User: The target is a DUF2690 domain-containing protein. What is its binding site like, and how does this 80-residue minibinder meet it?

Target: MKRMIAKVATVSAAAMTVALVPLAGTSYAAGCGGAGCDNRGPVSMGCDGDAVTKASVTARNHPGLRAELRWSPSCTAAWVRVTADGEQWWDRYGSVEKWGGKGTDFQRSLQVKFPNPGQDWSNMLGSPTAYYRVCIKDTATDLVDCSVFW

Starting binder: MIPEAEFDFTDPAAADRTLAEAAAFLDRNPRRARLRIRLDGGTFLVENSRDEDGNSDFKMLTPSTPRRFEVLRAIQFRLR

Backbone model:
């Protein structure tokens, strides 16, 4: 009885599967890129997995309030992560800002309320070339503290 | 469709009242609203939306300048 070799057509079907599911950037990579990430959630879009902190700021009168500029290289998008250490008298907000140049050409900001206490985050602002910073607004003191631009 | 209002900042003596009026308009229309702002002989557009948790999205629809940003920052400062 002759052994039949597995059909080369099966290998061709595997090649079609590879063509249908590009490995590098669509199924297991970022769910959005650049401006397509604007106001989308970093967790739901899969951007949080490679995120790094690029800048941070604490509120000058409440050092237990921290805002971090989170950046996803794969999504080319940033957001603010806000952390509060239990000072919970009044509303405090963190924001991420997208700019065309450092201190010039403001484009968009997203704001999120600090938790009471704990950690939370904003949606994203996306661009491979923009400049970003994060800020804290304290409604009790009317102060805004911002990170350096990144 | 999108609530829109115009605010004029050409008179510096009225600026604080006009800022308060612009912030109040955004507060009354939190889901989505547009400001048309007159400043320095030109007009620029800003759009804001907020959810019930106080999270907001505030964006320029026209190119920004430092003076335009100062006006926007002052409005944002007054938002709840």
């Amino acid at each position: 009885m002759k052994r039949m070799i597995a059909k080369v057509a099966t290998v061709s079907a595997a090649a079609m599967t590879v063509a249908l599911v590009p490995l590098a950037g669509t199924s297991y990579a970022a769910g959005c890129g650049g401006a397509g990430c604007d106001n989308r959630g970093p967790v739901s879009m899969g951007c949080d997995g490679d995120a790094v902190t690029k800048a941070s700021v604490t509120a000058r009168n409440h050092p237990g309030l921290r805002a971090e500029l989170r950046w996803s290289p794969s999504c080319t998008a940033a957001w603010v992560r806000v952390t509060a250490d239990g000072e919970q008298w009044w509303d405090r907000y963190g924001s991420v800002e997208k700019w065309g140049g450092k201190g010039t050409d403001f484009q968009r900001s997203l704001q999120v309320k600090f938790p009471n206490p704990g950690q939370d985050w904003s949606n994203m602002l996306g661009s491979p070339t923009a400049y970003y910073r994060v800020c804290i607004k304290d409604t009790a003191t009317d102060l805004v503290d911002c990170s350096v631009f990144w | 469709m999108i609530p829109e209002a115009e605010f004029d900042f050409t008179d510096p003596a009225a600026a604080d009242r006009t800022l308060a009026e612009a912030a109040a308009f955004l507060d009354r229309n939190p889901r989505r609203a547009r400001l048309r702002i007159r400043l320095d002989g030109g007009t620029f557009l800003v759009e804001n939306s907020r959810d019930e948790d106080g999270n907001s999205d505030f964006k320029m629809l026209t190119p920004s300048t430092p003076r335009r940003f100062e006006v926007l920052r002052a409005i944002q400062f007054r938002l709840r």

Advisor: The site consists mostly of beta strands, with the aromatic target residues Trp99 and Phe106 among charged ones such as Glu97, Arg108 and Lys137. The binder's fourth strand pairs with the target's backbone from Gln107 to Gln111, and its second helix lies against the neighbouring side chains. All structures and outcomes here come from computation, not measurement.

User: What happens on changing the binder's phenylalanine 77 to glutamine?

Advisor: Phe77, in the second helix, rests against the target's Asp142 and Val144. The change is expected to hurt badly, so the starting design remains the incumbent, the best so far. No reliable binding arrangement emerges, perhaps because a polar amide is a poor cover for the valine.

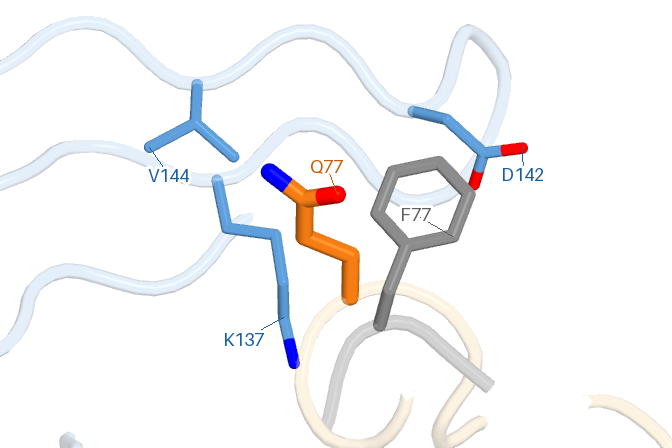
Phenylalanine 77 to glutamine, with the old side chain gray, the new one orange, and the target's Lys137, Asp142 and Val144 blue. Throughout, dashed lines are the polar contacts of just the one model drawn; the description keeps to bonds found in a majority of the models.

User: And arginine 80 to threonine?

Advisor: Arg80, the binder's last residue, hydrogen-bonds through its backbone to the target's Tyr93. This is expected to make little difference, and the incumbent stays. Thr80 has no lasting contact, which suggests that bond contributes little.

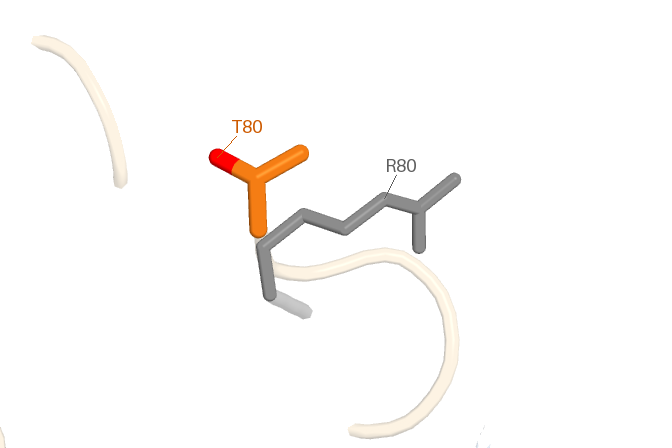
Arginine 80 to threonine, with no target residue near enough to draw.

User: What about lysine 59 to arginine?

Advisor: Lys59, on the fourth strand, leans on the target's Arg108 despite their shared positive charge. The change is expected to help, and this design becomes the incumbent. Arg59 keeps both the contact and the like charge. The flat ends of two arginines can stack, which may explain the gain.

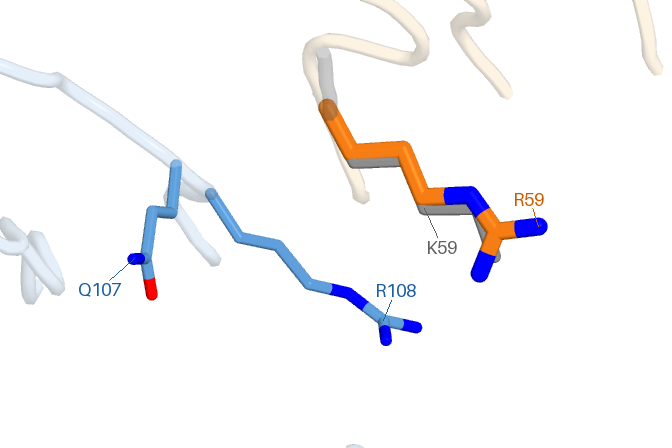
Lysine 59 to arginine, beside the target's Gln107 and Arg108.

User: How about serine 56 to proline, glutamine 76 to serine and phenylalanine 77 to leucine together?

Advisor: Ser56 pairs backbones with the target's Gln111, Gln76 hydrogen-bonds to its Ser109 and Lys137, and Phe77 covers its Asp142 and Val144. Together these are expected to hurt severely, and none is kept. The binder cannot be placed with confidence. Proline may distort the strand, but this design cannot single out a cause.

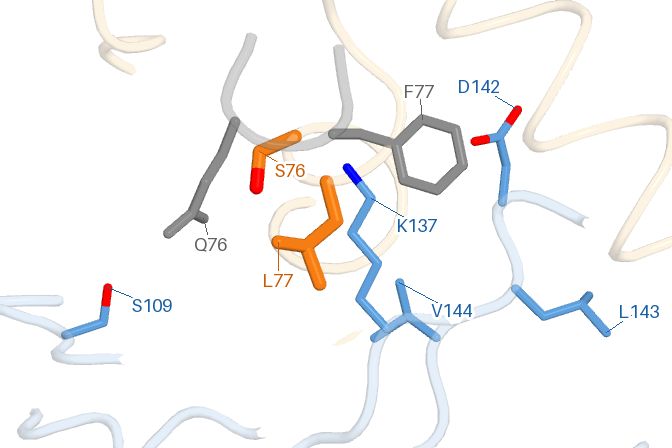
Phenylalanine 77 to leucine and glutamine 76 to serine, near the target's Ser109, Lys137, Asp142 and Val144.

User: What of methionine 60 to tyrosine with phenylalanine 69 to leucine?

Advisor: Met60 pairs with the backbone of the target's Gln107, while Phe69, in the second helix, sits on the target's Trp99 and Phe106. The pair is expected to hurt greatly, leaving the incumbent in place. No dependable complex is predicted. Losing the ring at 69 may loosen the aromatic cluster, or tyrosine may crowd it.

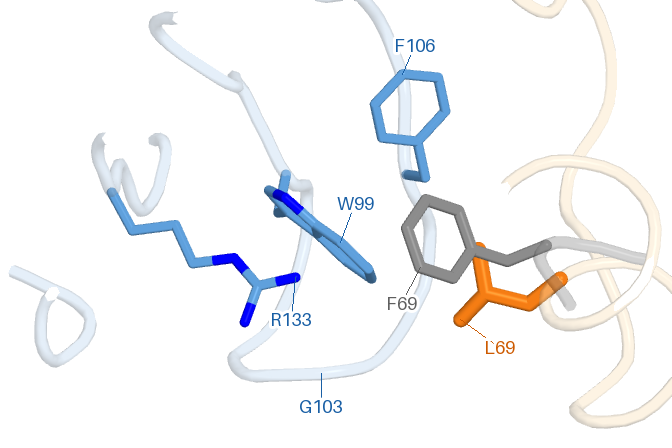
Phenylalanine 69 to leucine, with the target's Trp99, Phe106 and Arg133.

User: And aspartate 57 to leucine, methionine 60 to valine and arginine 73 to leucine?

Advisor: Asp57 forms a salt bridge with the target's Arg108 and touches its Leu110. Met60 pairs with the target's Gln107, and Arg73 bridges to its Glu97, close to its Arg133. This set is expected to hurt a great deal and is dropped. The binder's position becomes uncertain, possibly through the loss of charge pairing, though no change is isolated.

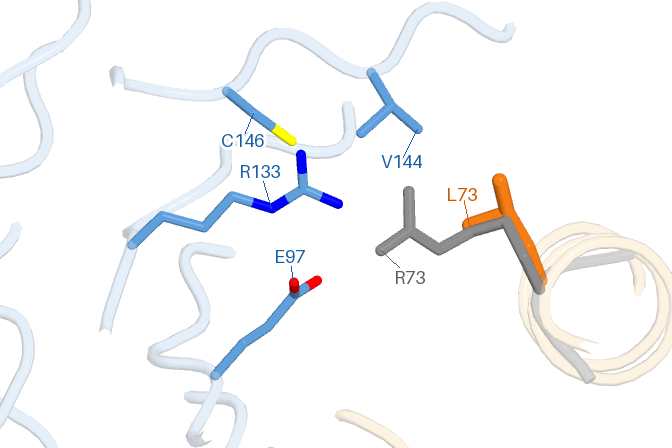
Arginine 73 to leucine, laid onto the earlier design's pose, with the target's Glu97, Arg133 and Val144.

User: What does phenylalanine 77 to leucine do alone?

Advisor: It replaces the ring lying on the target's Asp142 and Val144. This is expected to help, giving a new incumbent. Leu77 nestles against the target's Lys137 and Val144. The binder's Pro66 now touches the target's Thr104, and the backbone of binder Leu79 bonds to the target's Lys137. A smaller, still nonpolar side chain probably lets the helix settle better. The earlier setback involving this leucine therefore likely came from its companions or the combination.

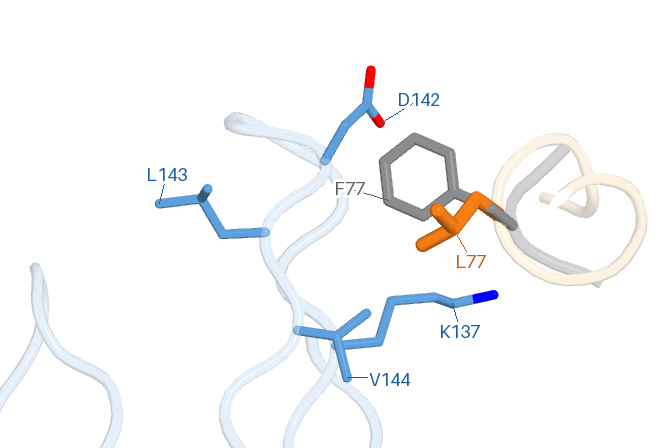
Phenylalanine 77 to leucine, among the target's Lys137, Asp142 and Val144.

User: And phenylalanine 69 to valine?

Advisor: Phe69 lies against the target's Trp99 and Phe106. Shrinking it is expected to hurt, so phenylalanine stays. Val69 reaches only Trp99. The binder's Ser64 trades packing against the target's Phe106 for hydrogen bonds to the backbone there, and binder Pro66 leaves the target's Thr104. Valine seems too short to span the aromatic patch.

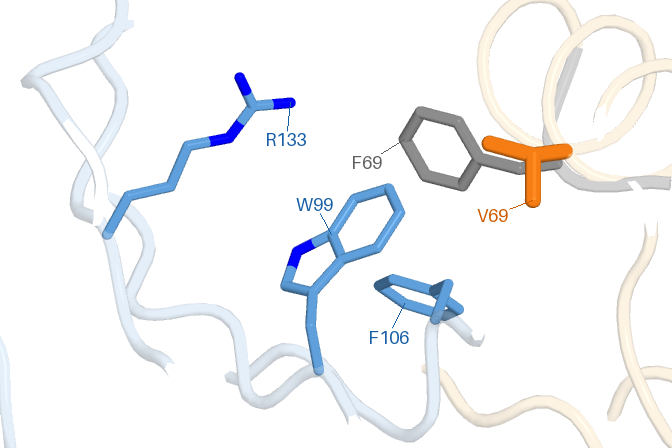
Phenylalanine 69 to valine, facing the target's Trp99, Phe106 and Arg133.

User: What about serine 56 to leucine with phenylalanine 58 to isoleucine?

Advisor: These strand residues pair with the target's backbone at Gln111 and Ser109 respectively, and Phe58 also touches its Phe106. The combination is expected to help and becomes the incumbent. The pairing holds, and Leu56 adds side-chain contact with Gln111, while Ile58 lets go of Phe106. The binder's Asn55 and Met60 gain packing on the target strand, but its Gly54, Gln76 and Arg80 lose hydrogen bonds. Closer packing along the strand may outweigh those losses, though neither change can be credited alone.

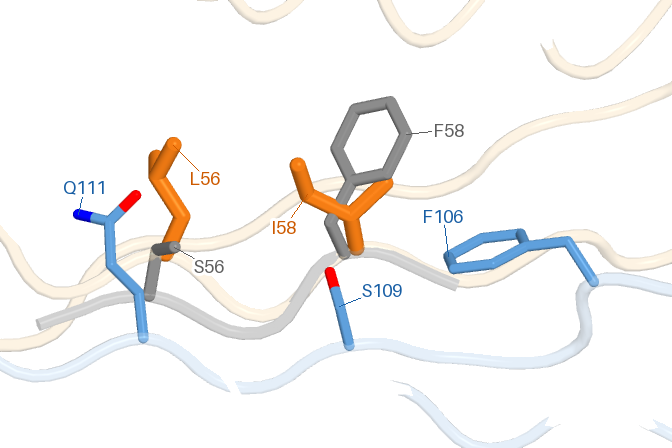
Serine 56 to leucine and phenylalanine 58 to isoleucine, with the target's Phe106, Ser109 and Gln111.

User: How do leucine 56 to glutamine, arginine 59 to asparagine and serine 64 to valine fare?

Advisor: Leu56 lies along the target's Gln111, Arg59 against its Arg108, and the loop residue Ser64 against its Asp105 and Phe106. Replacing them is expected to hurt sharply, so the incumbent stands. No trustworthy placement results, perhaps because the strand and the following loop are disturbed at once.

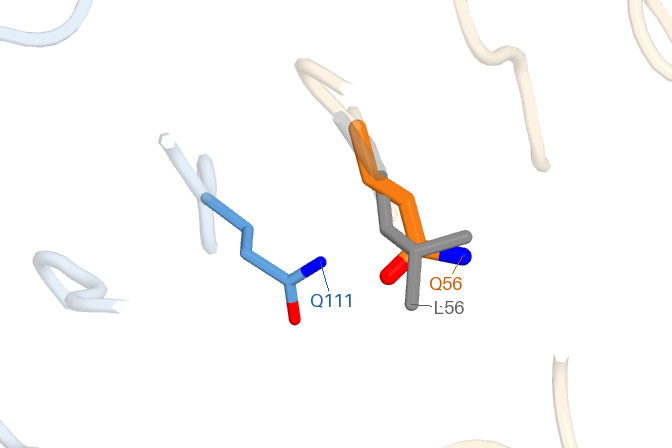
Leucine 56 to glutamine, next to the target's Gln111.

User: And glutamine 76 to methionine?

Advisor: In the incumbent, Gln76 only grazes the target's Gln111 and Lys137. The change is expected neither to help nor to hurt, and is not adopted. Met76 bonds to Lys137 through its backbone, which needs no particular side chain and apparently adds little.

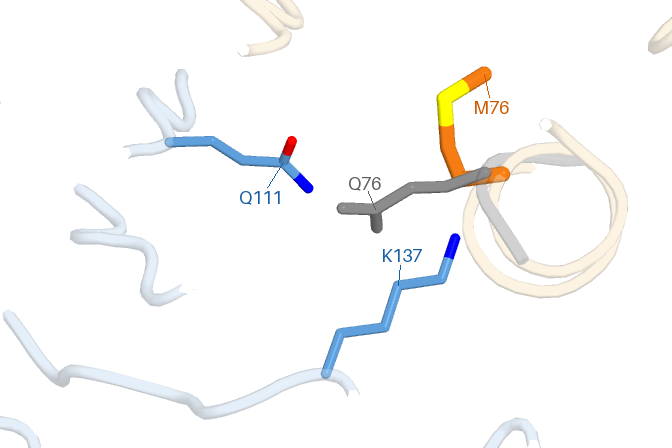
Glutamine 76 to methionine, near the target's Gln111 and Lys137.

User: What about leucine 56 to proline?

Advisor: Leu56 meets the target's Gln111 with both backbone and side chain. Proline is expected to hurt badly and is rejected. Pro56 keeps both kinds of contact, and the binder's Leu77 gains contact with the target's Asp142, but binder Asn55 loses the target's Val112 and Lys113. Proline's rigid ring probably bends the start of the strand away.

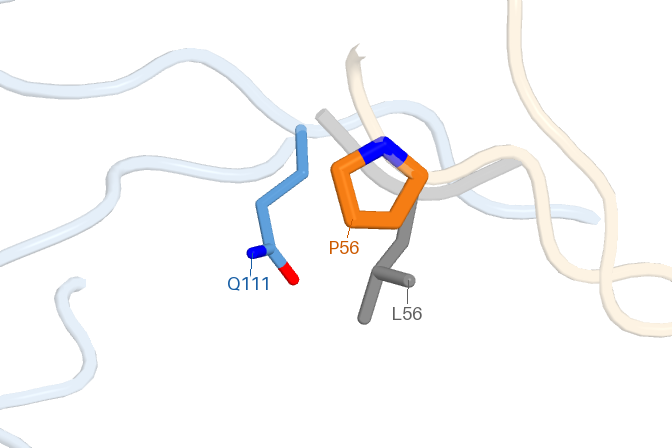
Leucine 56 to proline, beside the target's Gln111.

User: And leucine 19 to alanine, asparagine 48 to serine and glutamine 76 to methionine?

Advisor: Leu19, in the first helix, and Asn48, in the third strand, have no consistent target contact, while Gln76 skims the target's Gln111 and Lys137. The trio is expected to help, and all three join the incumbent. Ala19 and Ser48 stay off the interface, Met76's backbone bonds to Lys137, and the binder's Arg80 settles on the target's Tyr93. The binder's Arg73 loses its bridge to the target's Glu97 but escapes the like-charged Arg133 there, and binder Asn55 loses its bond to the target's Lys113. Since Met76 alone is neutral, the other changes may matter, perhaps through the fold. The contacts do not settle it.

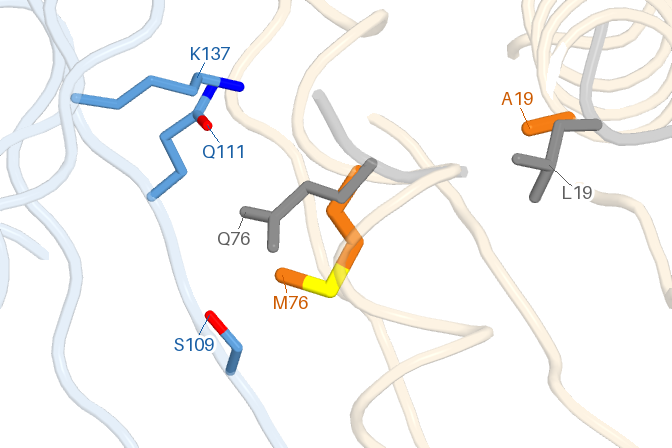
Glutamine 76 to methionine and leucine 19 to alanine, with the target's Ser109, Gln111 and Lys137.

User: What of proline 66 to leucine, leucine 77 to methionine and arginine 80 to leucine?

Advisor: Pro66 brushes the target's Gly103 and Thr104, and Leu77 now only lightly meets its Lys137, Asp142 and Val144. Arg80 rests on the target's Tyr93 and bonds to its Gln111. These changes are expected to hurt heavily and are discarded. Leu66 hardly reaches Gly103, Met77 presses on Asp142, and Leu80 loses hold of the target. The freed tail or an altered helix start could be responsible.

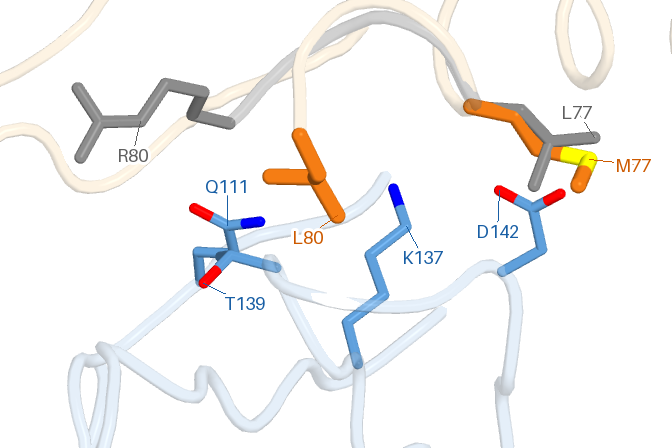
Arginine 80 to leucine and leucine 77 to methionine, with the old binder laid onto the new pose, near the target's Gln111, Lys137 and Asp142.

User: How about aspartate 57 to glutamate?

Advisor: Asp57 pairs its charge with the target's Arg108 and touches its Leu110. Predicted binding is essentially unchanged, so aspartate stays. Glu57 keeps these contacts and hydrogen-bonds to the target's Asn39, while binder Ile58 reaches the target's Phe106. The negative charge seems to matter more than the length.

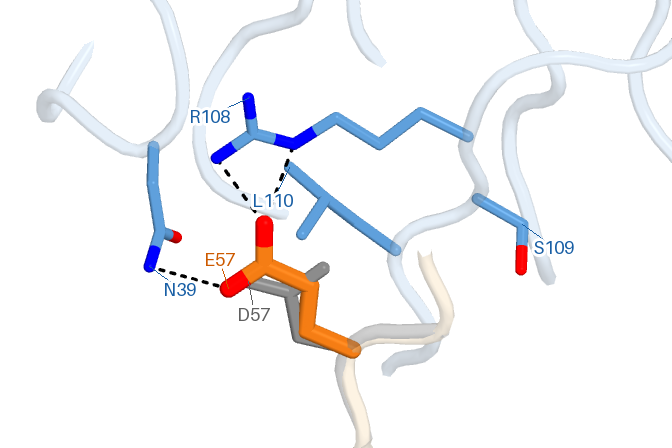
Aspartate 57 to glutamate, with the target's Asn39, Arg108 and Leu110.

User: And isoleucine 58 to asparagine?

Advisor: Ile58 pairs backbones with the target's Ser109. This is expected to hurt severely, and the incumbent is retained. No convincing bound structure appears. Asparagine is polar and favors strands much less than isoleucine, so it may undermine the pairing.

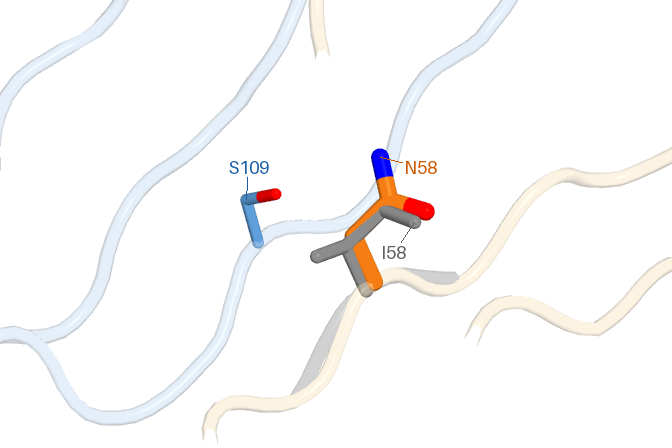
Isoleucine 58 to asparagine, opposite the target's Ser109.

User: What about arginine 59 to leucine with leucine 77 to aspartate?

Advisor: Arg59 lies against the target's Arg108, and Leu77 grazes its Lys137, Asp142 and Val144. The pair is expected to hurt and is not carried forward. Leu59 still touches Arg108, and Asp77's backbone bonds to Lys137. The binder's Arg73 returns to the target's Glu97 and Arg133, while binder Arg80 slips off the target's Tyr93. An acid near Asp142 may be unfavorable, or arginine stacking may be missed.

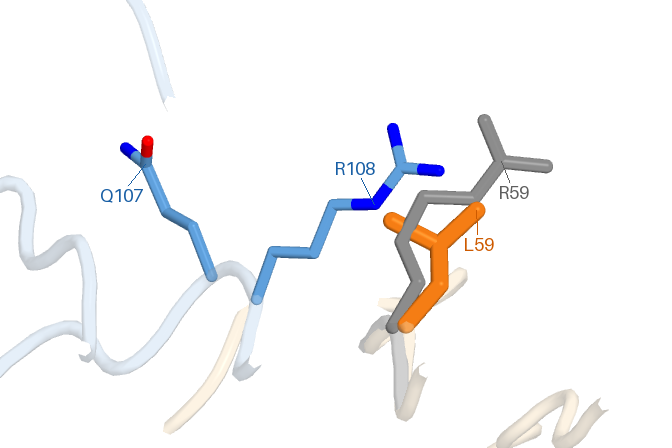
Arginine 59 to leucine, by the target's Gln107 and Arg108.

User: Which design is best overall?

Advisor: The incumbent, carrying Ala19, Ser48, Leu56, Ile58, Arg59, Met76 and Leu77. It is predicted to bind far better than the start, with a confidently modelled interface.

Final binder: MIPEAEFDFTDPAAADRTAAEAAAFLDRNPRRARLRIRLDGGTFLVESSRDEDGNLDIRMLTPSTPRRFEVLRAIMLRLR

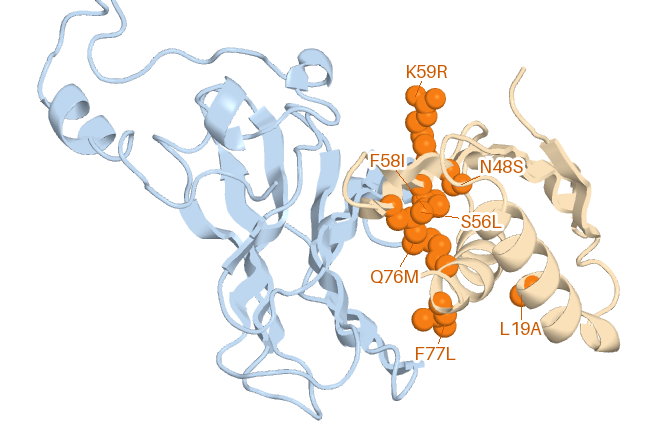
The final complex, with the target pale blue, the binder pale orange, and side chains that differ from the start as orange spheres.

User: So what does this target want from a binder?

Advisor: The predictions favor a strand whose positions 56, 58 and 60 pair with the target's Gln111, Ser109 and Gln107. Nonpolar residues suit it, with Leu56 and Ile58 favored as a pair. They also favor an acid at binder position 57 and arginine over lysine at 59, both against the target's Arg108.

On the helix, they favor phenylalanine at 69 across the target's Trp99 and Phe106, with binder Ser64 and Leu72 also meeting Phe106, and leucine at 77 near the target's Val144. The backbones of binder residues 76 and 79 hold the target's Lys137, and binder Arg80 rests on the target's Tyr93.

They disfavor proline at 56, asparagine at 58, valine at 69 and glutamine at 77, and possibly other polar residues at 77. Extra hydrogen bonds alone do not reliably improve predicted binding.